# Reading the interface between a minibinder and a ferredoxin

Our starting design is a 91-residue helical minibinder that lays its second and third helices against the target, a ferredoxin from Alphaproteobacteria.

Target sequence: MSHIVVIDENGDEHELDAPEGWRVMEIIRDHGLRMKGLCDGAMACATCCVELDPHWADKVPGRTDDEEAMLDTIADVGPNSRLSCQLLFSDDLAGLRVTLRNDDAEDEISPAASRAA

Starting binder: SSEFERRMRELLRRMRRLLSDPRFFDSEEAQRRFLELNHEVGRLFVEYVKRARRAGRPISEEARRIQRELHRIMEEYHERKRRVEEERRRQ

Modelled complex:
């Protein structure tokens, strides 16, 4: 049984059963953890954003231009921020480790982020 | 407002019409159409953002209103879907 590891908004670790081919956003939501994912993977928001453990950064497919553009619309984006709706789980990613963002105040596009050149 | 914003507003109105039908969750076709509209809004929104970035322009207030409206529509959809699924499991 393949799994991912999710650190929730309180810092608690969860080992989640991860079906092949599921989006990471869906795995997290299916287990009842705090995952907004308001646009349901349509790329019209960034509320599915998670922080990828740096160990995994070079083991998952990189951001597309579309993902990069959407990540650019929120505050506090780091090099390992990813839209979890764009991460497809496969057995090659067993043990994938992500941290949920604690961003109750980050439901909207940040004006500062949208003005970044 | 840009053409992207006008088209997205039209799609949001269609999404609200579908969701407002009390039989929405009894129709797989209506639900499929709703999700197709959601994805079309997403495609337009991403293209708008990419164009704004290339032009060095901020995301417009109208585009932010469109995103908030989509969030409200999708939040309502997910809440009602969850309740329908729970009700069906109890039966």
């Amino acid at each position: 049984m393949s799994h991912i590891v999710v650190i929730d908004e309180n810092g608690d670790e969860h080992e989640l059963d991860a079906p092949e081919g599921w989006r990471v956003m869906e795995i997290i939501r299916d287990h009842g953890l705090r995952m907004k994912g308001l646009c349901d993977g349509a790329m019209a928001c960034a509320t599915c954003c998670v922080e990828l453990d740096p160990h995994w950064a070079d083991k998952v497919p990189g951001r597309t231009d579309d993902e990069e553009a959407m990540l650019d619309t929120i505050a506090d984006v780091g090099p390992n921020s990813r839209l979890s709706c764009q991460l497809l789980f496969s057995d090659d990613l067993a043990g994938l480790r992500v941290t949920l963002r604690n961003d109750d105040a980050e439901d909207e596009i940040s004006p500062a982020a949208s003005r970044a050149a | 407002s840009s053409e992207f914003e006008r088209r997205m507003r039209e799609l949001l109105r269609r999404m609200r019409r579908l969701l407002s039908d009390p039989r929405f969750f009894d129709s797989e076709e209506a639900q499929r159409r709703f999700l197709e509209l959601n994805h079309e809004v997403g495609r337009l929104f991403v293209e708008y953002v990419k164009r704004a970035r290339r032009a060095g322009r901020p995301i417009s207030e109208e585009a932010r209103r469109i995103q908030r409206e989509l969030h409200r529509i999708m939040e309502e959809y997910h809440e009602r879907k969850r309740r329908v699924e729970e009700e069906r499991r109890r039966q």

Binder helix 2 runs from the target loop around C39 to a target helix, where it meets M70 and T73 and forms salt bridges with D66 and D72. Binder helix 3 covers the same loop at target L38, D40, A44 and C45.

Every structure and outcome here is a model's prediction, untested by experiment. Each mutant is compared with the parent sequence, the best design so far, and only mutants that improve on it are carried forward. Edited residues always belong to the binder.

## 1. F45->L, R53->Y, I59->W

Q: F45 rests on target A44 and M70, R53 touches target A69 and pairs with D72, and I59 meets target I109. Gain, loss or no change from these edits?

A: A large predicted loss. The mutant cannot be placed reliably on the target, so no contacts tell us which edit is responsible.

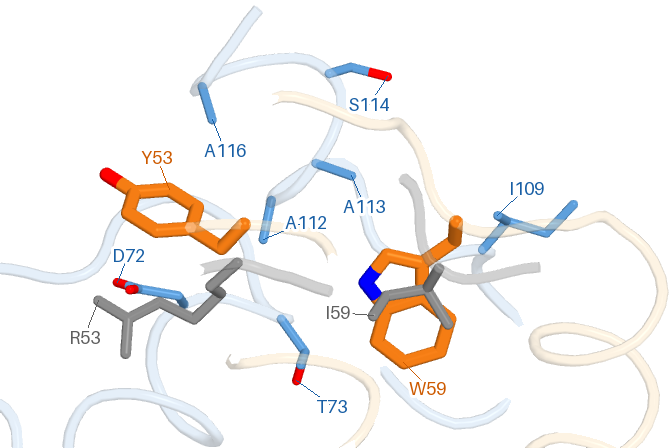
R53->Y and I59->W near target D72, T73 and I109, with old side chains gray, new ones orange and target residues blue. In every panel, a dashed line is a polar contact in that particular model; the text follows the consensus of the predictions, so the two can differ.

## 2. N38->L

Q: N38 hydrogen-bonds to the backbone of target C39. How would binding shift with leucine here?

A: It is predicted to strengthen, and the edit is kept. Leucine lies against target C39 and A42, while binder H78 gains a hydrogen bond to the backbone of target L38. Covering this nonpolar patch probably outweighs the lost bond.

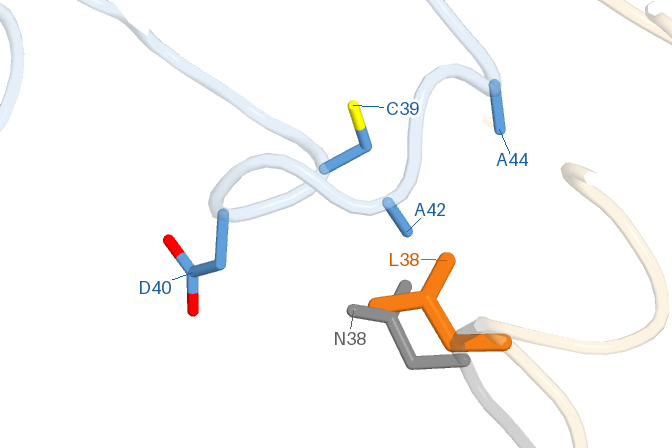
N38->L beside target C39, D40, A42 and A44.

## 3. R53->V, H78->V

Q: R53 touches target A69 and pairs with D72; H78 holds target L38 through packing and a backbone hydrogen bond. Judge this mutant: does binding drop?

A: Yes, predicted binding drops sharply. The binder shifts, V53 only grazes target D72, and V78 has no stable partner. Valine likely lacks the reach and polarity needed, though either edit could dominate.

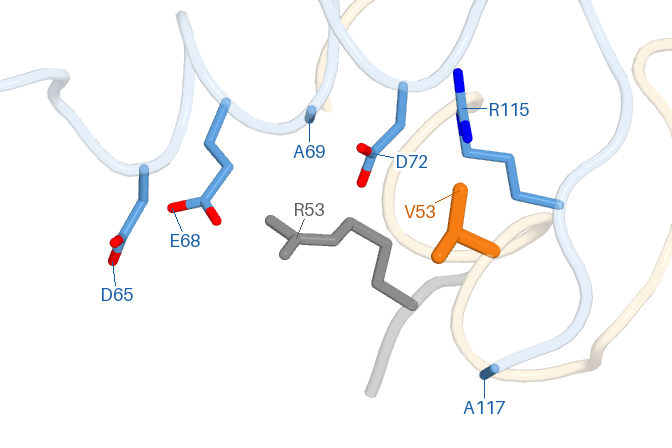
R53->V near target E68, A69 and D72.

## 4. F45->I, M74->E, E75->D

Q: F45 sits on target M70, while M74 and E75 touch target L38. Gain, loss or no change?

A: A predicted loss. I45 contacts target A44 and M70, and E74 still meets target L38, which D75 hardly reaches. Despite new contacts elsewhere, binder V46 loses target M43 and M70, and binder V49 loses target T73. Looser packing along helix 2 may be the cost.

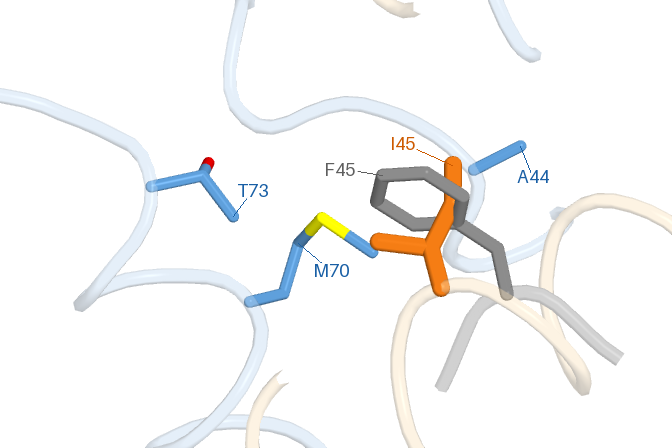
F45->I among target A44, M70 and T73.

## 5. V41->F, L70->F

Q: V41 and L70 each brush target A44. How would binding shift with two phenylalanines?

A: It is not expected to shift. Both rings reach target A44 and F70 adds target C39, but binder H71 leaves target C45. The extra bulk seems merely tolerated.

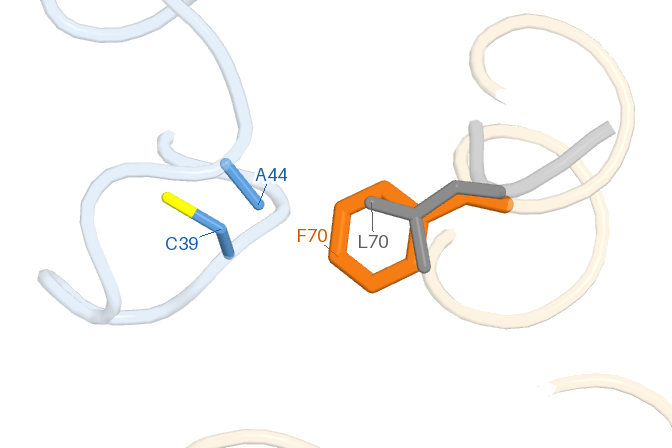
L70->F beside target C39 and A44.

## 6. H39->Y, V49->L, P58->R

Q: H39 touches target A42, V49 meets target A69 and T73, and loop residue P58 has no lasting contact. Judge this mutant: does binding drop?

A: No, predicted binding climbs, and all three edits enter the parent sequence. Y39 keeps target A42, R58 stays free, and L49 adds target M70 as binder V46 loses it. Leucine's longer nonpolar reach is a plausible cause, but it is not isolated.

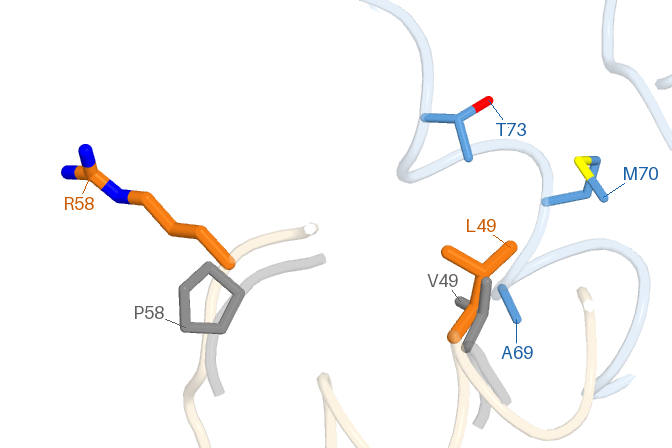
V49->L and P58->R, shown with target A69, M70 and T73.

## 7. L49->Q

Q: L49 spans target A69, M70 and T73. Gain, loss or no change from glutamine?

A: A computed loss. Q49 keeps target A69 and T73 but gives up M70, although binder V46 regains that contact and binder Y39 adds others. The patch appears to prefer a hydrocarbon to an amide.

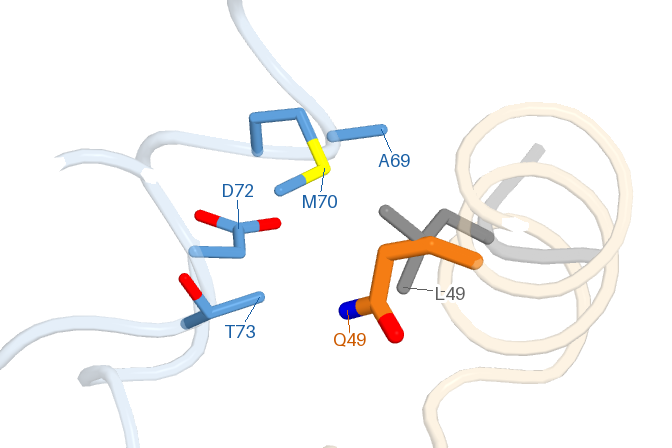
L49->Q facing target A69, M70 and T73.

## 8. V46->H, Q67->E

Q: V46 nestles against target M43 and D66, and Q67 skims target T73. How would binding shift with these edits?

A: It is predicted to weaken greatly, with no dependable bound arrangement. Histidine may crowd the site, or glutamate may repel this acidic target, but there are no contacts to check.

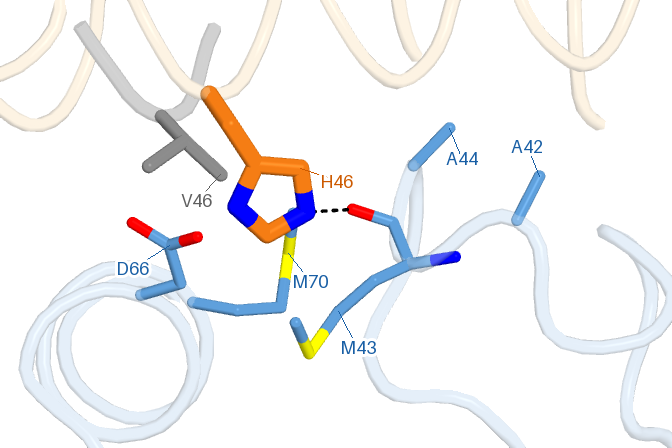
V46->H near target M43, D66 and M70.

## 9. V46->N, R72->V

Q: V46 lies on target M43 and D66, while R72 has no regular partner. Judge this mutant: does binding drop?

A: Yes, steeply, in the model. N46 touches target D66 and hydrogen-bonds to its backbone but loses target M43; V72 stays unengaged. Position 46 probably needs nonpolar packing, though R72->V may contribute.

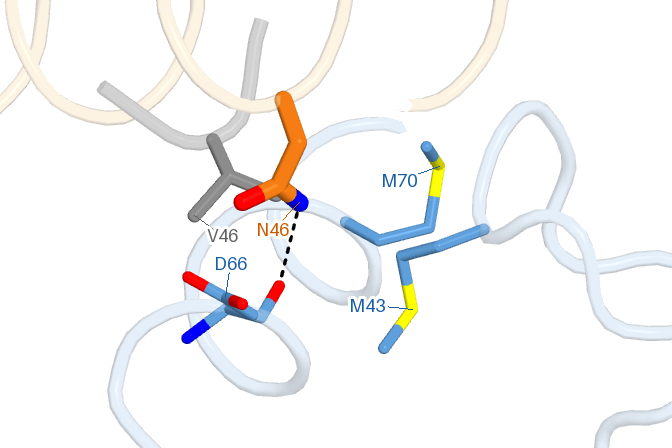
V46->N beside target M43, D66 and M70.

## 10. Y39->I, R65->E

Q: Y39 rests on target A42, and R65 makes no persistent contact. Gain, loss or no change?

A: A predicted gain, and both edits are kept. I39 only grazes target A42 and E65 has no partner, so their own contacts do not explain it. The benefit may be indirect: binder K50 now leans on target D65 and D66, and binder R53 on target E68, although binder H71 loses target C45.

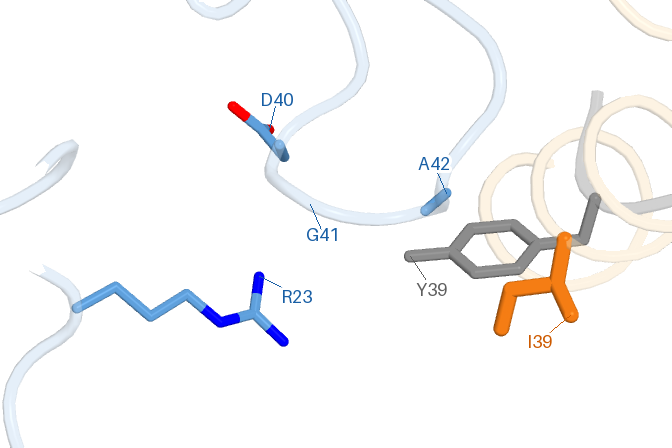
Y39->I near target D40, G41 and A42.

## 11. L70->Q

Q: L70, on helix 3, covers target A44. How would binding shift with glutamine?

A: It is expected to weaken. Q70 makes only glancing contact with target C39, A44 and C45. Since phenylalanine was tolerated here, nonpolar character probably matters more than exact shape.

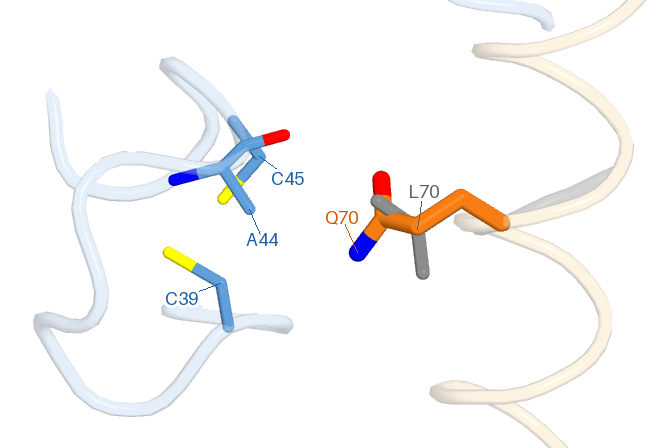
L70->Q beside target C39, A44 and C45.

## 12. L38->V, R64->A

Q: Binder L38 covers target C39 and A42, and R64 hydrogen-bonds to the backbone of target T73. Judge this mutant: does binding drop?

A: Yes, modelled binding drops. V38 scarcely reaches the target loop, A64 loses the bond, and binder I59 leaves target T73. Either shortened side chain could be responsible.

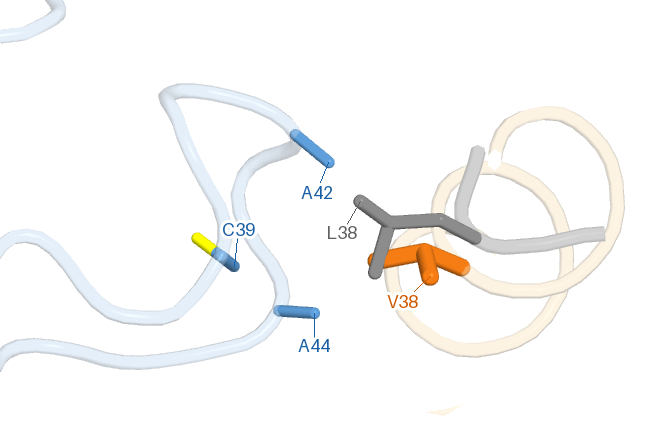
L38->V facing target C39, A42 and A44.

## 13. G42->K, I59->V

Q: G42, on helix 2, lightly meets target A42, M43 and A44, while I59 touches target T73. Gain, loss or no change?

A: A large computed loss. K42 presses on target M43 and A44 and forms a salt bridge with D66, while V59 just brushes target D72. Crowding at position 42 is plausible, but this pair cannot establish it.

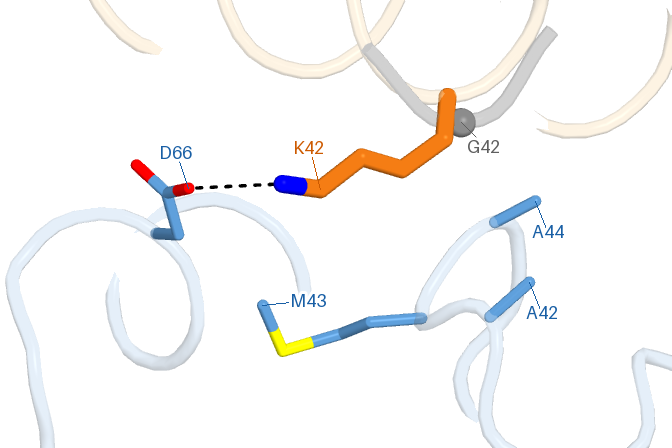
G42->K among target A42, M43, A44 and D66.

## 14. K50->L, I59->L

Q: K50 lies along target D65 and D66, pairing with the latter's charge; I59 meets target T73. How would binding shift with two leucines?

A: It is predicted to weaken. L50 touches target D65 and A69 without a salt bridge, L59 disengages, and binder F45, R53 and H78 lose contacts too. The missing charge pair is a likely contributor.

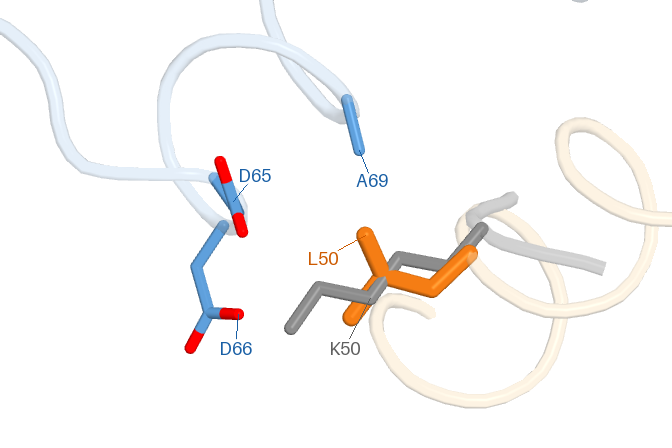
K50->L near target D65, D66 and A69.

## 15. G42->K

Q: G42 skims target A42, M43 and A44. Judge the lysine edit alone: does binding drop?

A: Yes, predicted binding falls sharply, so this edit suffices. K42 again contacts target M43 and A44 and pairs with D66, and binder H71 regains target C45. Glycine probably lets the helix sit close to the loop, a fit worth more than an added salt bridge.

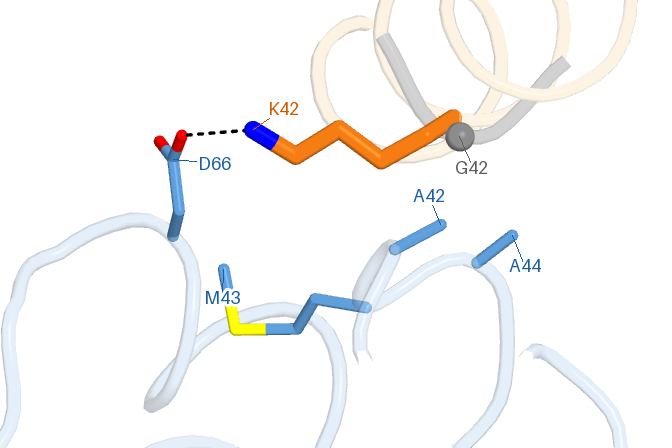
G42->K beside target A42, M43, A44 and D66.

## 16. R53->Q

Q: R53 forms salt bridges with target E68 and D72, also resting on E68 and hydrogen-bonding to its backbone. Gain, loss or no change from glutamine?

A: A large predicted loss. Q53 offers only a hydrogen bond to target D72. Binder F45 also loses target T73, and binder R58 nears the like-charged target R115. This acidic site seems to need a positive partner.

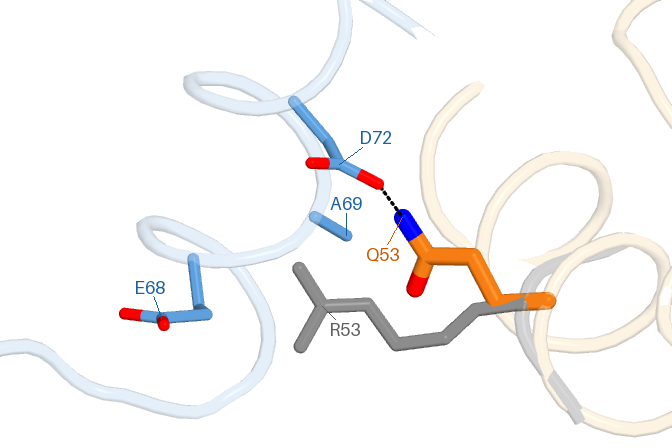
R53->Q facing target E68, A69 and D72.

## 17. H71->M

Q: H71 leans on target L38. How would binding shift with methionine?

A: It is predicted to stay about the same. M71 touches target L38 and C45, and binder Q67 bonds to the backbone of target A44, but binder K50 and R53 lose some packing. These changes may cancel.

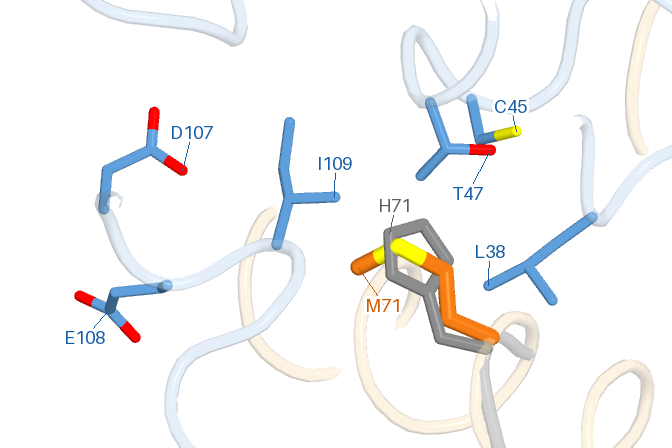
H71->M near target L38, C45 and T47.

## 18. R51->E, H71->E

Q: R51 has no consistent partner, and H71 touches target L38. Judge this mutant: does binding drop?

A: No, computed binding holds steady. E51 stays free and E71 meets target L38 and T47, while binder R53 loses its packing against target E68. Position 71 appears to accept varied chemistry.

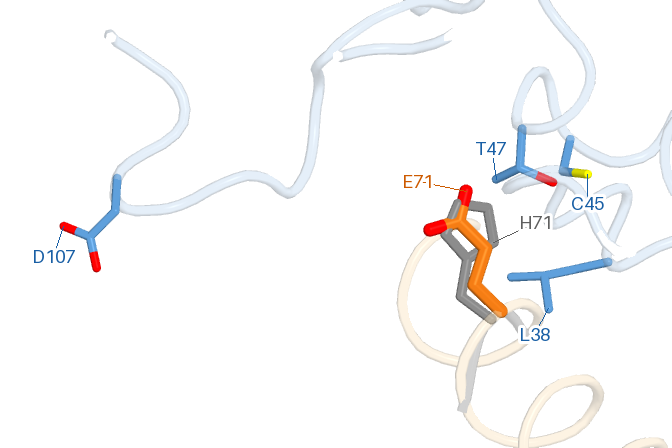
H71->E beside target L38, C45 and T47.

## 19. K50->R, R53->E, R68->F

Q: K50 pairs with target D66, R53 with target E68 and D72, and R68 touches target I109. Gain, loss or no change?

A: A large modelled loss. R50 preserves its salt bridge, but E53 puts negative charge beside target D72, F68 disengages, and binder F45 and I59 leave target T73. Charge reversal is the likeliest cause, given the other edits at position 53.

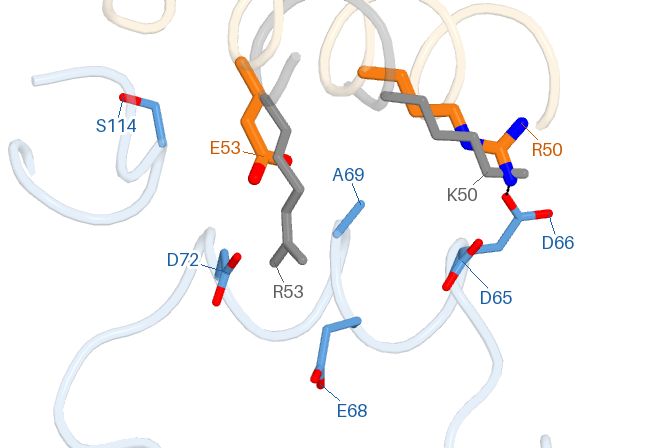
K50->R and R53->E near target D66, E68 and D72.

## What this target wants

The best design comes from mutant 10 and is predicted to bind far better than the start, with a confidently modelled interface. It carries N38->L, H39->I (by way of tyrosine), V49->L, P58->R and R65->E.

Final binder: SSEFERRMRELLRRMRRLLSDPRFFDSEEAQRRFLELLIEVGRLFVEYLKRARRAGRRISEEAREIQRELHRIMEEYHERKRRVEEERRRQ

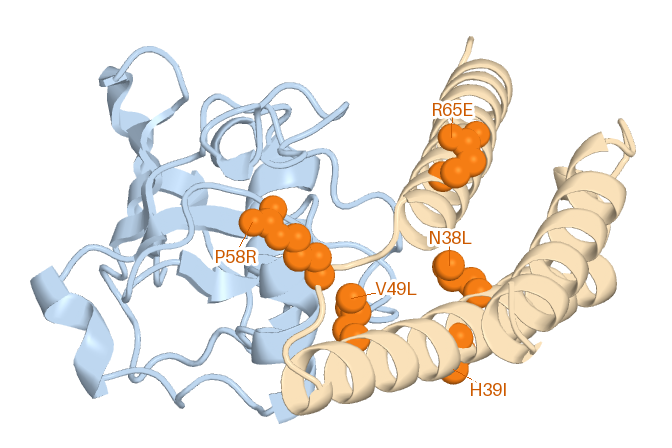
The final complex, with the target pale blue, the binder pale orange and side chains that differ from the start as orange spheres.

The predictions favor a nonpolar center: binder L38 on target C39 and A42, binder F45 and L49 on target M70 and T73, and a hydrophobic residue at binder position 70 over target A44. Beside it they favor positive charge, above all binder R53 against target E68 and D72, and probably binder K50 against target D66. Binder helix 3 covers target L38 with H71, M74, E75 and H78, and position 71 tolerates substitution.

They also favor keeping binder G42 and, on evidence from paired edits only, V46. The changes to avoid are lysine at 42, polar amides at 49 or 70, and removing or reversing the charge at 53. In these models, a new hydrogen bond or salt bridge does not by itself make up for a side chain that fits poorly.